# Two helices on a peptidoglycan binding-like domain: reading a designed interface

## How the starting design sits

The target is a peptidoglycan binding-like domain-containing protein from Nostocales, an order of cyanobacteria. The binder is a 64-residue miniprotein with two helices joined by a loop. Structures and outcomes here are all computed, not measured, so experiments could show different binding.

Target sequence: MSANVQTSQSLPTLQSGNTGEAVRYLQRILNCLSYGPVATDANFGPQTETAVKNFQSNYPPLAVDGVVGSQTWWQIVRVFADSSFCNNSAK

Starting binder sequence: SEEESEEEKREMIRATREFLKNLDRHKEEAKENGDDGMSDEELDEMFEEMREALEKQLRIIINS

The predicted pose of the binder on its target:
């Protein structure tokens, strides 16, 4: 079984209960990609989990589990990098 | 407002740089955790692809 929620903050896996700057970065990207609004408070809570599940559901190879493992991180980064700065962020 | 939009851009630049700065450490932690059945070689490749994508995005944000 995968690492548990008690491990020190390890990228790429983030899930409910985790905290730290990687969580805040995830929250910023999710808001930028319009999966928010979620607070950018570095606390992986229910709003962040919901946003992650919504993201995962739009990219079917991903498990819709609210857990940001390596595969979900890579997909988030790829979508972010292809977003023309999150759908022309001036909008 | 335009000032709020520029502040969000600067924050995204800073956050992206910080993530890139820590990326090798994050890769090592993923390898130790046996991340989701990925081999060390698959993780190396994925993290290099993430680095390239984020470096590209950073240039796009800075020039936007």
């Amino acid at each position: 079984m995968s690492a548990n929620v008690q491990t020190s903050q390890s990228l790429p896996t983030l899930q409910s209960g985790n905290t730290g700057e990687a969580v805040r970065y995830l929250q910023r990207i999710l808001n930028c990609l319009s999966y928010g609004p979620v607070a950018t408070d570095a606390n992986f809570g229910p709003q962040t989990e919901t946003a992650v599940k919504n993201f995962q559901s739009n990219y079917p190879p991903l498990a819709v589990d609210g857990v940001v493992g390596s595969q979900t991180w890579w997909q988030i980064v790829r979508v972010f990098a292809d977003s023309s700065f999150c759908n022309n962020s001036a909008k | 407002s335009e000032e709020e939009s520029e502040e969000e851009k600067r924050e995204m630049i800073r956050a992206t740089r910080e993530f890139l700065k820590n990326l090798d450490r994050h890769k090592e932690e993923a390898k130790e955790n046996g991340d989701d059945g990925m081999s060390d070689e698959e993780l190396d490749e994925m993290f290099e692809e993430m680095r390239e994508a984020l470096e590209k995005q950073l240039r796009i944000i800075i020039n936007s």

Both helices lie against the target. On helix 1, the binder's Glu11 pairs with the target's Arg28, and Met12 sits among target residues Arg28, Cys32, Phe80 and Phe85. Ala15 and Thr16 meet target Tyr25, and Phe19 reaches Leu11, Tyr25 and Trp73. Further along, His26, Glu29 and Ala30 touch the target loop at Ser10 to Pro12.

In the binder's loop, Asp35 hydrogen-bonds to target Ser70. Helix 2 then runs past a largely greasy strip of target: Met46 and Glu49 at Trp74, Met50 at Trp73, Trp74 and Val77, Leu54 at Val77 and Phe80, Gln57 at Phe80 and Ala81, and Ile61 at Phe85.

Each round below edits the working design, meaning the best design so far, and is compared with it. An edit is carried forward only if it comes out ahead.

## Around Tyr25 and Trp74

The first round makes p.Ala15Phe, in the middle of helix 1, where the small alanine rests against target Tyr25. The edited design comes out behind in the prediction, and alanine stays. Phe15 actually touches more of the target, reaching Glu21, Arg24, Tyr25 and Arg28, but the binder's Thr16, Ala30 and Glu49 lose their packing against Tyr25, Pro12 and Trp74. A likely reading is that a large ring is too bulky here and costs its neighbors their places.

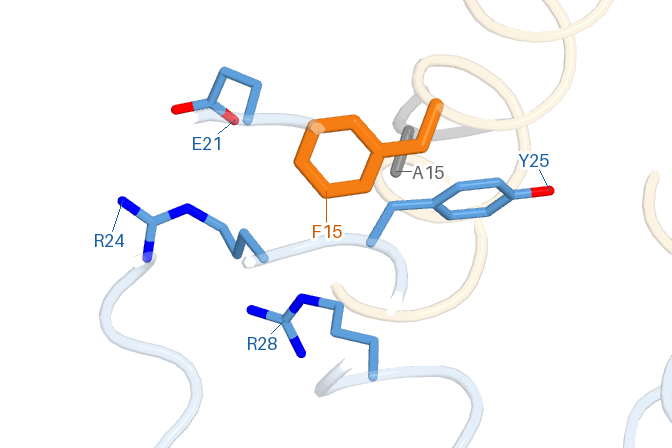
Close-up of p.Ala15Phe, with the old side chain in gray, the new one in orange and target residues Glu21, Arg24, Tyr25 and Arg28 in blue. Throughout, dashed lines are the polar contacts of just the one model drawn; the discussion ignores those that don't recur across predictions.

On helix 2, the next edit is p.Glu49Trp. Glu49 lies against the target's Trp74. Predicted binding is essentially unchanged, so glutamate is kept. Trp49 still covers Trp74 and adds Arg78, while the binder's Glu29 lets go of Ser10 at the far end of the interface. The extra aromatic surface perhaps only offsets what is lost elsewhere.

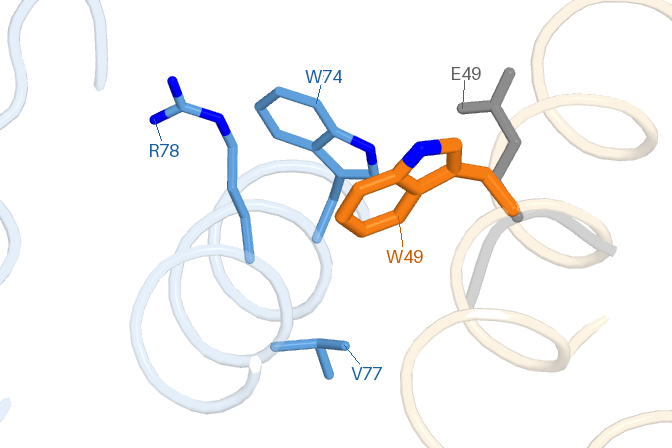
Close-up of p.Glu49Trp beside target residues Trp74, Val77 and Arg78.

Position 15 comes up again with p.Ala15Gly, which removes the methyl group that touches target Tyr25. This edit is predicted to improve binding, and Gly15 is carried forward into the working design. Glycine itself makes only glancing contact with Tyr25, and Glu49 loses its packing on Trp74, but the binder's Met12 now also reaches target Ile29. The gain therefore can't come from contacts made by residue 15; more plausibly, a smaller residue leaves its neighbors room to settle.

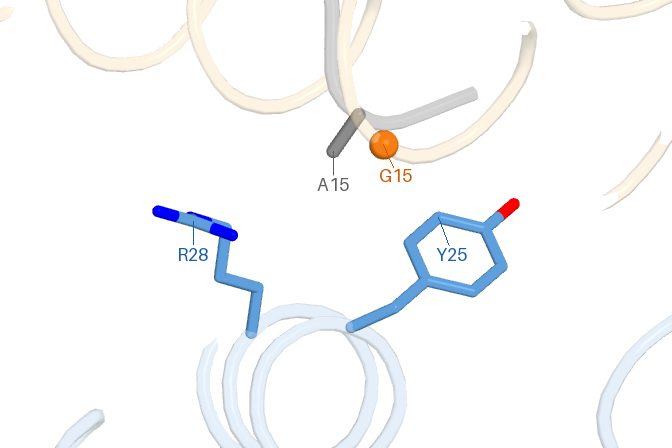
Close-up of p.Ala15Gly with target residues Tyr25 and Arg28.

## The loop and the start of helix 2, by Ser70

This round pairs p.Asp36Glu + p.Phe47Tyr. Asp36, in the binder's loop, leans on the target's Gln71; Phe47, early in helix 2, only grazes Ser70. The pair comes out ahead in the prediction, and both edits join the working design. Tyr47 now packs against Ser70 and hydrogen-bonds to it, whereas Glu36 touches Gly69, Ser70 and Gln71 only lightly. The tyrosine hydroxyl, which phenylalanine lacks, offers a natural explanation, but the two edits were never tested apart.

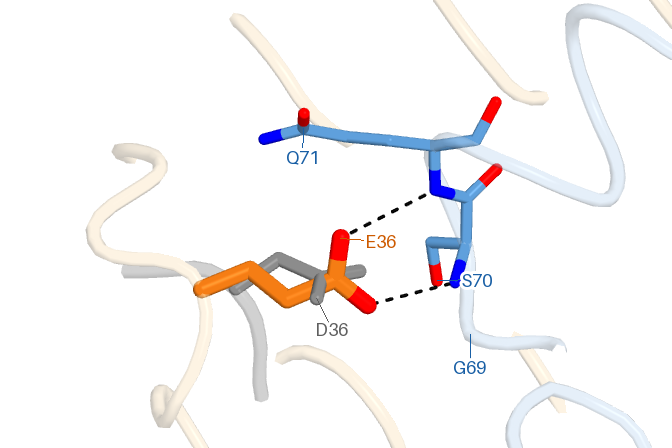
Close-up of p.Asp36Glu near target residues Gly69, Ser70 and Gln71.

## From Glu21 to the Phe85 end

Next comes p.Arg14Asp + p.Ile60Trp. Arg14, on helix 1, forms a salt bridge with target Glu21 but also sits near the target's positively charged Arg24. Ile60, near the end of helix 2, just brushes Phe85. Together the edits are predicted to impair binding, and neither is kept. Asp14 has no lasting contact with the target, while Trp60 packs against Ser84 and Phe85. Elsewhere the binder's Glu49 pairs with Arg78, and Gln57 hydrogen-bonds to the backbone of Phe85. One possible cause is the new negative charge facing acidic Glu21, though the tryptophan could equally be at fault.

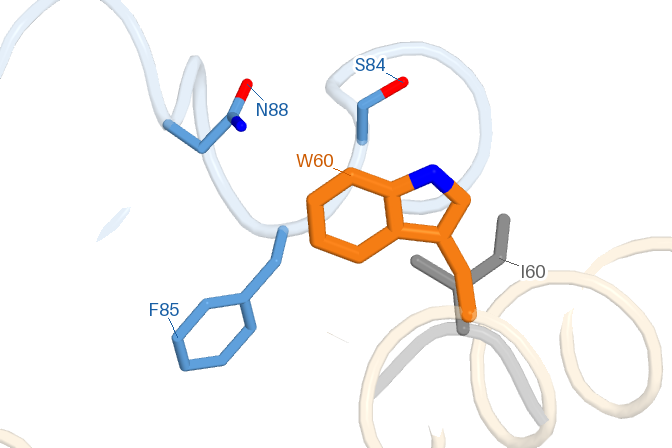
Close-up of p.Ile60Trp with target residues Ser84, Phe85 and Asn88.

The following round combines p.Leu43Met + p.Gln57Trp. Leu43, on helix 2, has no lasting contact with the target. Gln57 lies on Phe80 and Ala81 and hydrogen-bonds to the backbone of Phe80. The prediction barely moves, and the working design stands. Trp57 keeps the packing but gives up the hydrogen bond; Met43 merely grazes Ser70, and the binder's Met12 picks up Tyr25. Tryptophan's larger nonpolar surface may make up for the lost hydrogen bond.

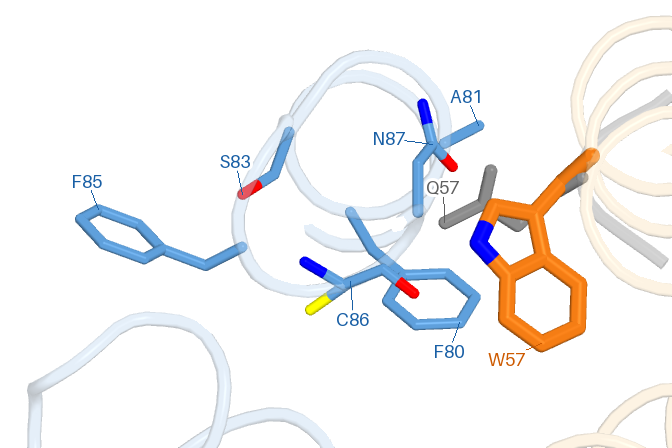
Close-up of p.Gln57Trp among target residues Phe80, Ala81, Ser83, Phe85, Cys86 and Asn87.

## Gln71 and the pocket at Cys32

Here the edits are p.Met38Phe + p.Leu43Met. Met38, in the binder's loop, packs against the target's Gln71, and Leu43 still has no lasting target contact. This design is predicted to bind about as well as the working design, which is left as it was. Phe38 rests on Gln71 just as methionine did, and Met43 makes slight contact with Ser70. One nonpolar side chain seems to serve as well as the other against Gln71.

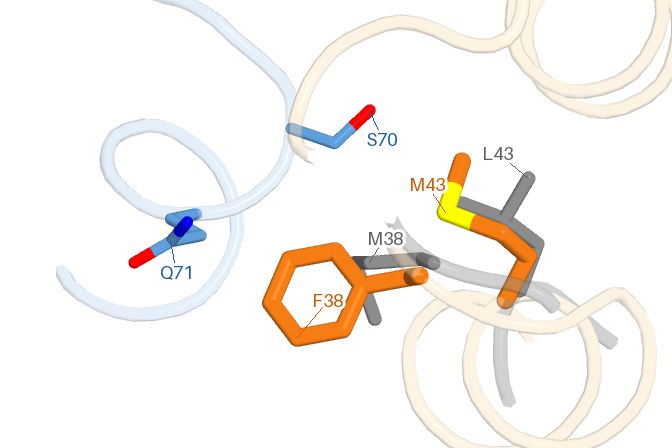
Close-up of p.Met38Phe + p.Leu43Met with target residues Ser70 and Gln71.

The next pair is p.Met12Lys + p.Leu43His. In the working design, Met12 fills a mostly nonpolar pocket formed by target residues Arg28, Ile29, Cys32 and Phe80, while Leu43 stays clear of the target. A large predicted loss follows, and both edits are dropped. The model no longer places the binder reliably, so no new contacts can be read. A charged lysine is a poor substitute for methionine among such neighbors, which probably matters most, although the histidine came along with it.

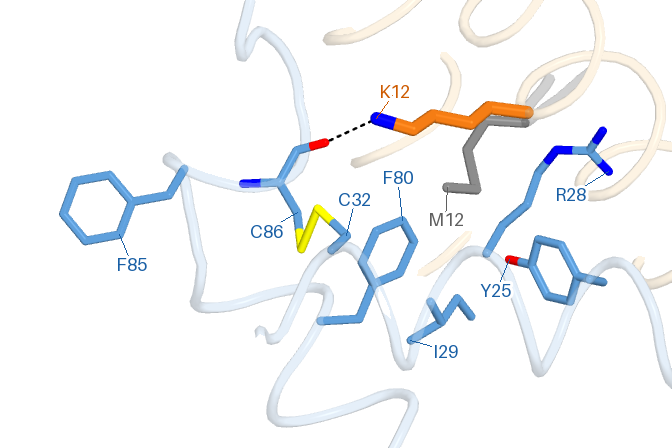
Close-up of p.Met12Lys with target residues Tyr25, Arg28, Ile29, Cys32, Phe80, Phe85 and Cys86.

## Phe80, the Leu11 loop and Trp73

With p.Gln57Ala, the side chain that hydrogen-bonds to the backbone of target Phe80 is cut back to a methyl group. Predicted binding holds level, and glutamine remains. Ala57 still packs against Phe80 and Ala81. Around it, the binder's Ala53 reaches Val77, and Lys56 touches Ala81 and pairs with Asp82, while Glu11 loses its salt bridge to Arg28 and Leu54 its hold on Phe80. The hydrogen bond is evidently not essential in the model, perhaps because these shifts balance out.

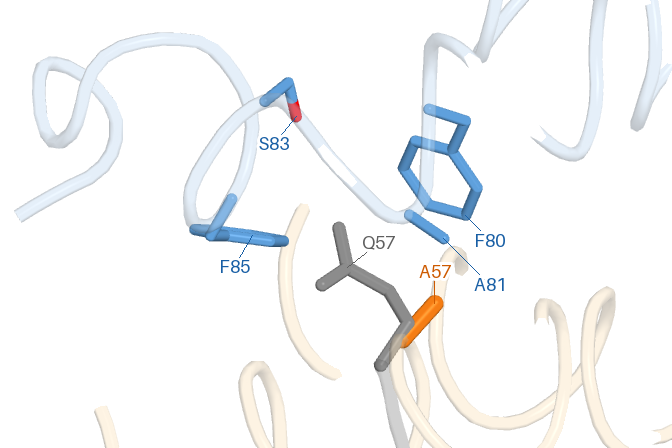
Close-up of p.Gln57Ala beside target residues Phe80, Ala81, Ser83 and Phe85.

Toward the far end of helix 1, the edit is p.His26Tyr. His26 packs against the target's Leu11 and Pro12. The outcome is a near tie, and histidine stays. Tyr26 keeps Pro12 but not Leu11. Both side chains are aromatic rings that can cover a proline, which may be why the swap matters so little.

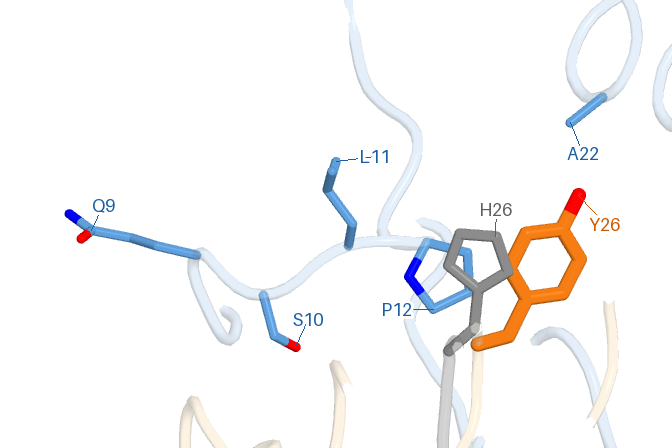
Close-up of p.His26Tyr near target residues Gln9, Ser10, Leu11, Pro12 and Ala22.

One stretch back along helix 1, p.Phe19Ile replaces a ring that lies against target Tyr25 and Trp73. The edit is predicted to diminish binding severely, and phenylalanine is retained. Ile19 touches Leu11 and Tyr25 but no longer Trp73. The binder's Met50 also loses Trp73, and Tyr47 its packing on Ser70. Isoleucine is greasy too, so the likely shortfall is in size and aromatic surface, not polarity.

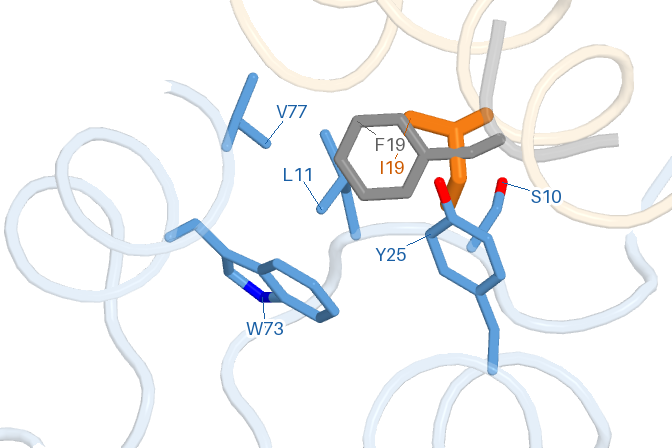
Close-up of p.Phe19Ile with target residues Ser10, Leu11, Tyr25, Trp73 and Val77.

## Ser70, Trp74 and Glu21

This time p.Leu43Met is tried on its own, at a helix 2 position without lasting contact with the target. The prediction shows no real difference, and leucine is kept. Met43 has no lasting target contact either, which fits an exchange of one nonpolar residue for another outside the interface.

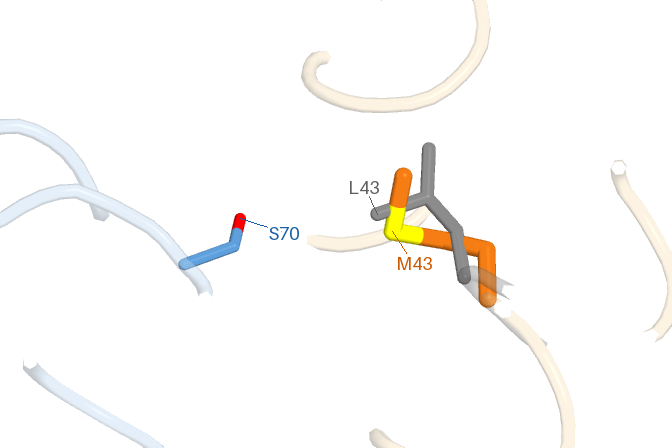
Close-up of p.Leu43Met with target residue Ser70.

Two ends of the interface change together in p.His26Tyr + p.Met46Ala. His26 covers target Leu11 and Pro12, and Met46, on helix 2, packs against Ser70 and Trp74. The double edit comes out behind in the prediction and is set aside. Tyr26 now touches Ser10, Leu11 and Pro12, but Ala46 keeps only Trp74. Tyr47 moves onto Trp74 and loses its hydrogen bond to Ser70, Met38 leaves Gln71, and Gln57 gains hydrogen bonds to Ser83 and the backbone of Phe85. Since p.His26Tyr alone changed little, the shortened side chain at 46 is the likelier cause.

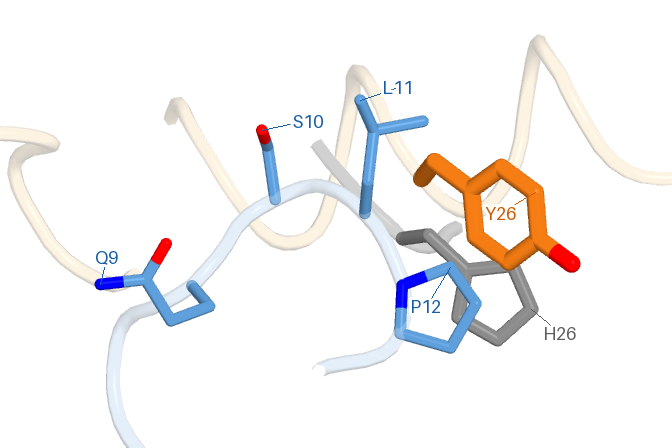
Close-up of p.His26Tyr with target residues Gln9, Ser10, Leu11 and Pro12.

Position 14 returns in p.Arg14His + p.Leu43Met. Arg14 pairs with target Glu21 while sitting close to Arg24, and Leu43 is off the interface. Binding is predicted to stay about where it was, so the working design does not change. His14 has no lasting target contact, and Met43 grazes Ser70. Losing the salt bridge to Glu21 appears to cost little, possibly because moving away from Arg24's positive charge compensates.

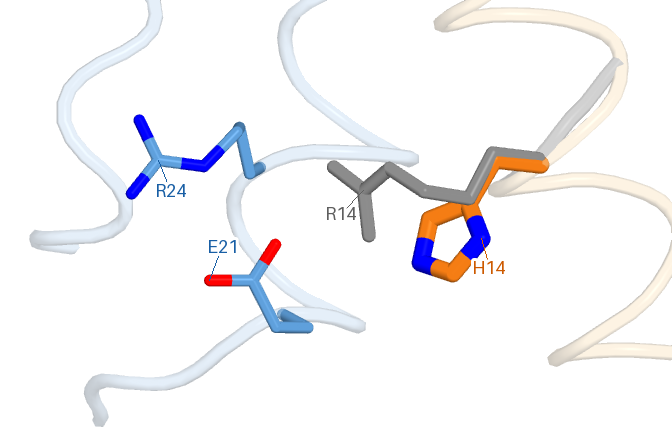
Close-up of p.Arg14His with target residues Glu21 and Arg24.

## Back along both helices

The next round tests p.Met12Glu + p.Glu49Arg. Met12 occupies the pocket of Arg28, Ile29, Cys32 and Phe80, and Glu49 now hydrogen-bonds to the target's Trp74. The pair falls far behind in the prediction, and neither edit is adopted. Again the model gives no trustworthy placement for the new side chains. A charge in the place of Met12 is the probable culprit, even with Arg28 nearby to attract a glutamate, but p.Glu49Arg can't be cleared.

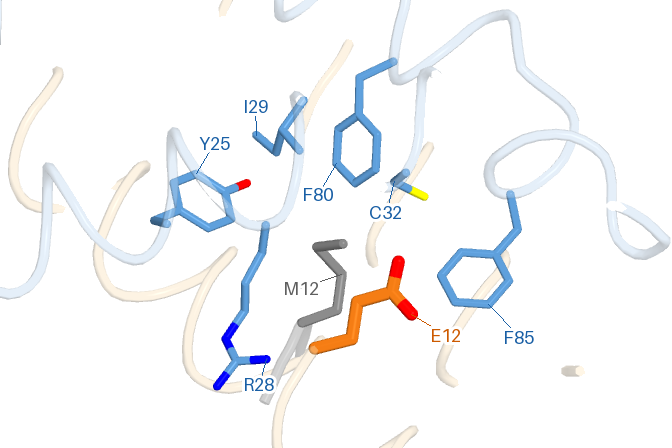
Close-up of p.Met12Glu, laid onto the earlier design's pose, with target residues Tyr25, Arg28, Ile29, Cys32, Phe80 and Phe85.

Now the edits are p.Gly15Asp + p.Leu54Gln. Gly15 lightly meets target Tyr25, and Leu54, on helix 2, packs against Val77 and Phe80. A predicted loss results, and the working design keeps both of its residues. Asp15 packs against Tyr25 but sits near the target's Glu21, also negative. Gln54 hydrogen-bonds to Tyr25 and holds Val77, yet gives up Phe80. Lys56 pairs with Asp82, while Thr16 loses its packing on Tyr25 and Met38 its contact with Gln71. Charge repulsion at 15 and a polar group on a greasy patch at 54 could each contribute; the round doesn't separate them.

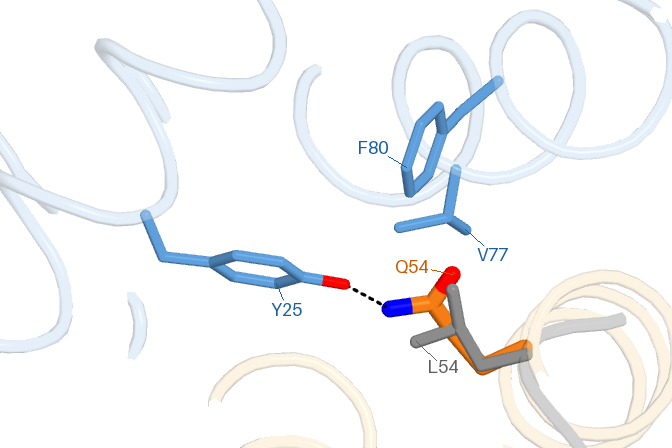
Close-up of p.Leu54Gln with target residues Tyr25, Val77 and Phe80.

At the Leu11 loop, p.His26Lys replaces the ring resting on target Leu11 and Pro12. The two designs are predicted to bind about equally well, and histidine stays. Lys26 holds on to Pro12 and loses Leu11. Its long aliphatic stretch can probably cover the proline while the charge stays in water.

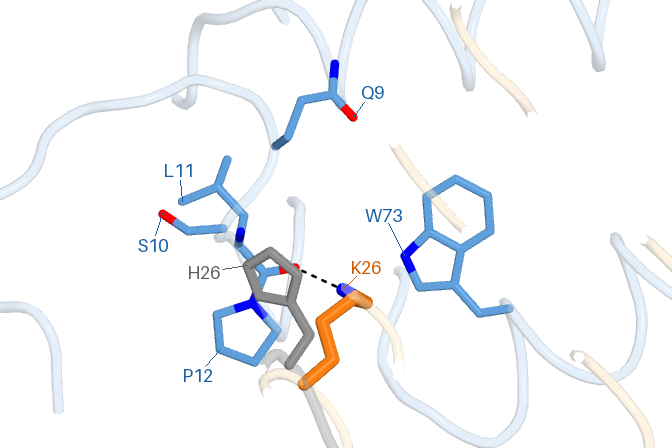
Close-up of p.His26Lys near target residues Gln9, Ser10, Leu11, Pro12 and Trp73.

Another pair follows, p.Met12Lys + p.Met46Leu. Met12 sits in its pocket of Arg28, Ile29, Cys32 and Phe80; Met46 covers Ser70 and Trp74. The design is predicted to bind far less well, and both methionines remain. Lys12 keeps Phe80 and hydrogen-bonds to the backbone of Cys86, but loses Arg28, Ile29 and Cys32. Leu46 holds Ser70 and Trp74 and adds Gln71. The contacts at 46 look intact, so the charge at 12 is the more likely cause, though not a proven one.

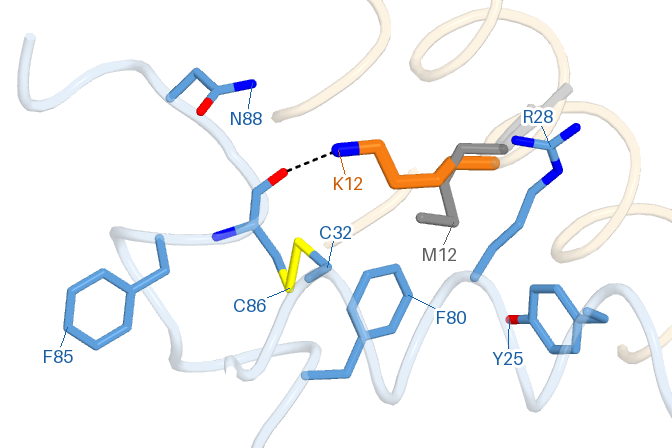
Close-up of p.Met12Lys with target residues Tyr25, Arg28, Cys32, Phe80, Phe85, Cys86 and Asn88.

At position 57, p.Gln57Glu exchanges the side chain that packs against target Phe80 and Ala81 and hydrogen-bonds to the backbone of Phe80. The prediction scarcely shifts, and glutamine is kept. Glu57 still lies on Phe80 and Ala81, adds Ser84, and hydrogen-bonds to the backbone of Phe85 instead. A similar size and a preserved hydrogen bond probably explain the tie.

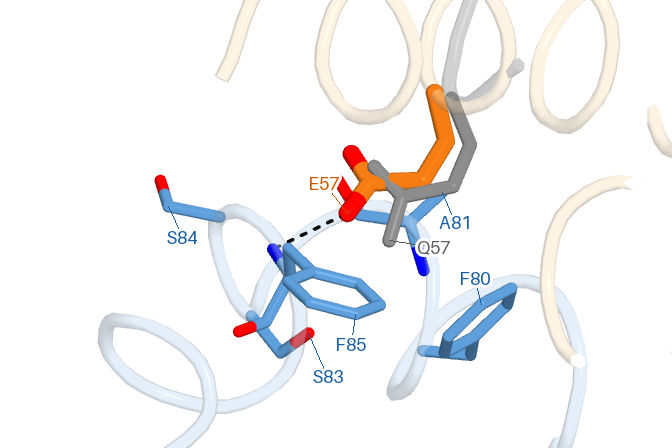
Close-up of p.Gln57Glu with target residues Phe80, Ala81, Ser83, Ser84 and Phe85.

The best design overall is therefore the starting one with p.Ala15Gly + p.Asp36Glu + p.Phe47Tyr, and it comes out far ahead of the start in the prediction.

Final binder sequence: SEEESEEEKREMIRGTREFLKNLDRHKEEAKENGDEGMSDEELDEMYEEMREALEKQLRIIINS

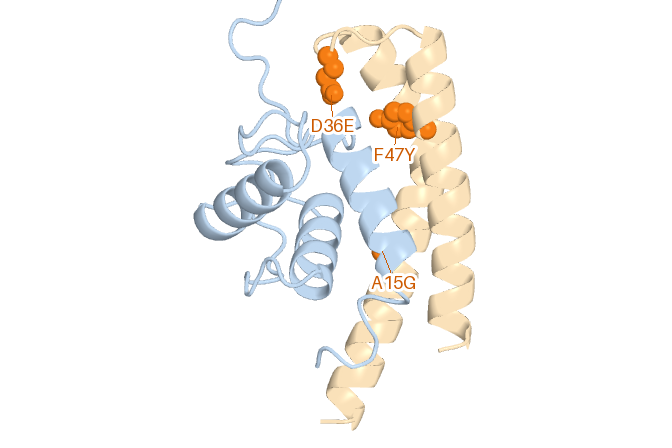
The whole final complex, with the target in pale blue, the binder in pale orange and the side chains that differ from the start as orange spheres.

## What this target wants from a binder

The predictions favor a greasy core shared by both helices. At position 12, they favor an uncharged, nonpolar side chain such as methionine for the pocket of target residues Arg28, Ile29, Cys32 and Phe80. Every design with lysine or glutamate there fell far behind, though always with a second edit present. At position 19, they favor phenylalanine against Tyr25 and Trp73; isoleucine, tested alone, was a severe loss.

Position 15, facing Tyr25, is predicted to do best with almost no side chain. Glycine beat alanine and phenylalanine lost to it, while aspartate lost in company with another edit. More contact is not always better.

On helix 2, the predictions favor a long nonpolar residue at 46, over Ser70 and Trp74, and probably leucine at 54, over Val77 and Phe80, though the evidence at both comes from paired edits. Tyrosine at 47, hydrogen-bonding to Ser70, belongs to a winning pair and is worth keeping, with the credit still shared with glutamate at 36.

Other positions look forgiving. Position 57 accepts glutamine, alanine or glutamate, and tryptophan in a paired edit; position 26 accepts histidine, tyrosine or lysine; and leucine or methionine at 43 makes no difference. At 49, tryptophan matches glutamate, while arginine was tried only in a failing pair. At 14, histidine seems tolerable, whereas aspartate near Glu21 remains doubtful.

What the predictions advise against is charge in the Met12 pocket, bulk at 15, and a smaller, nonaromatic side chain at 19.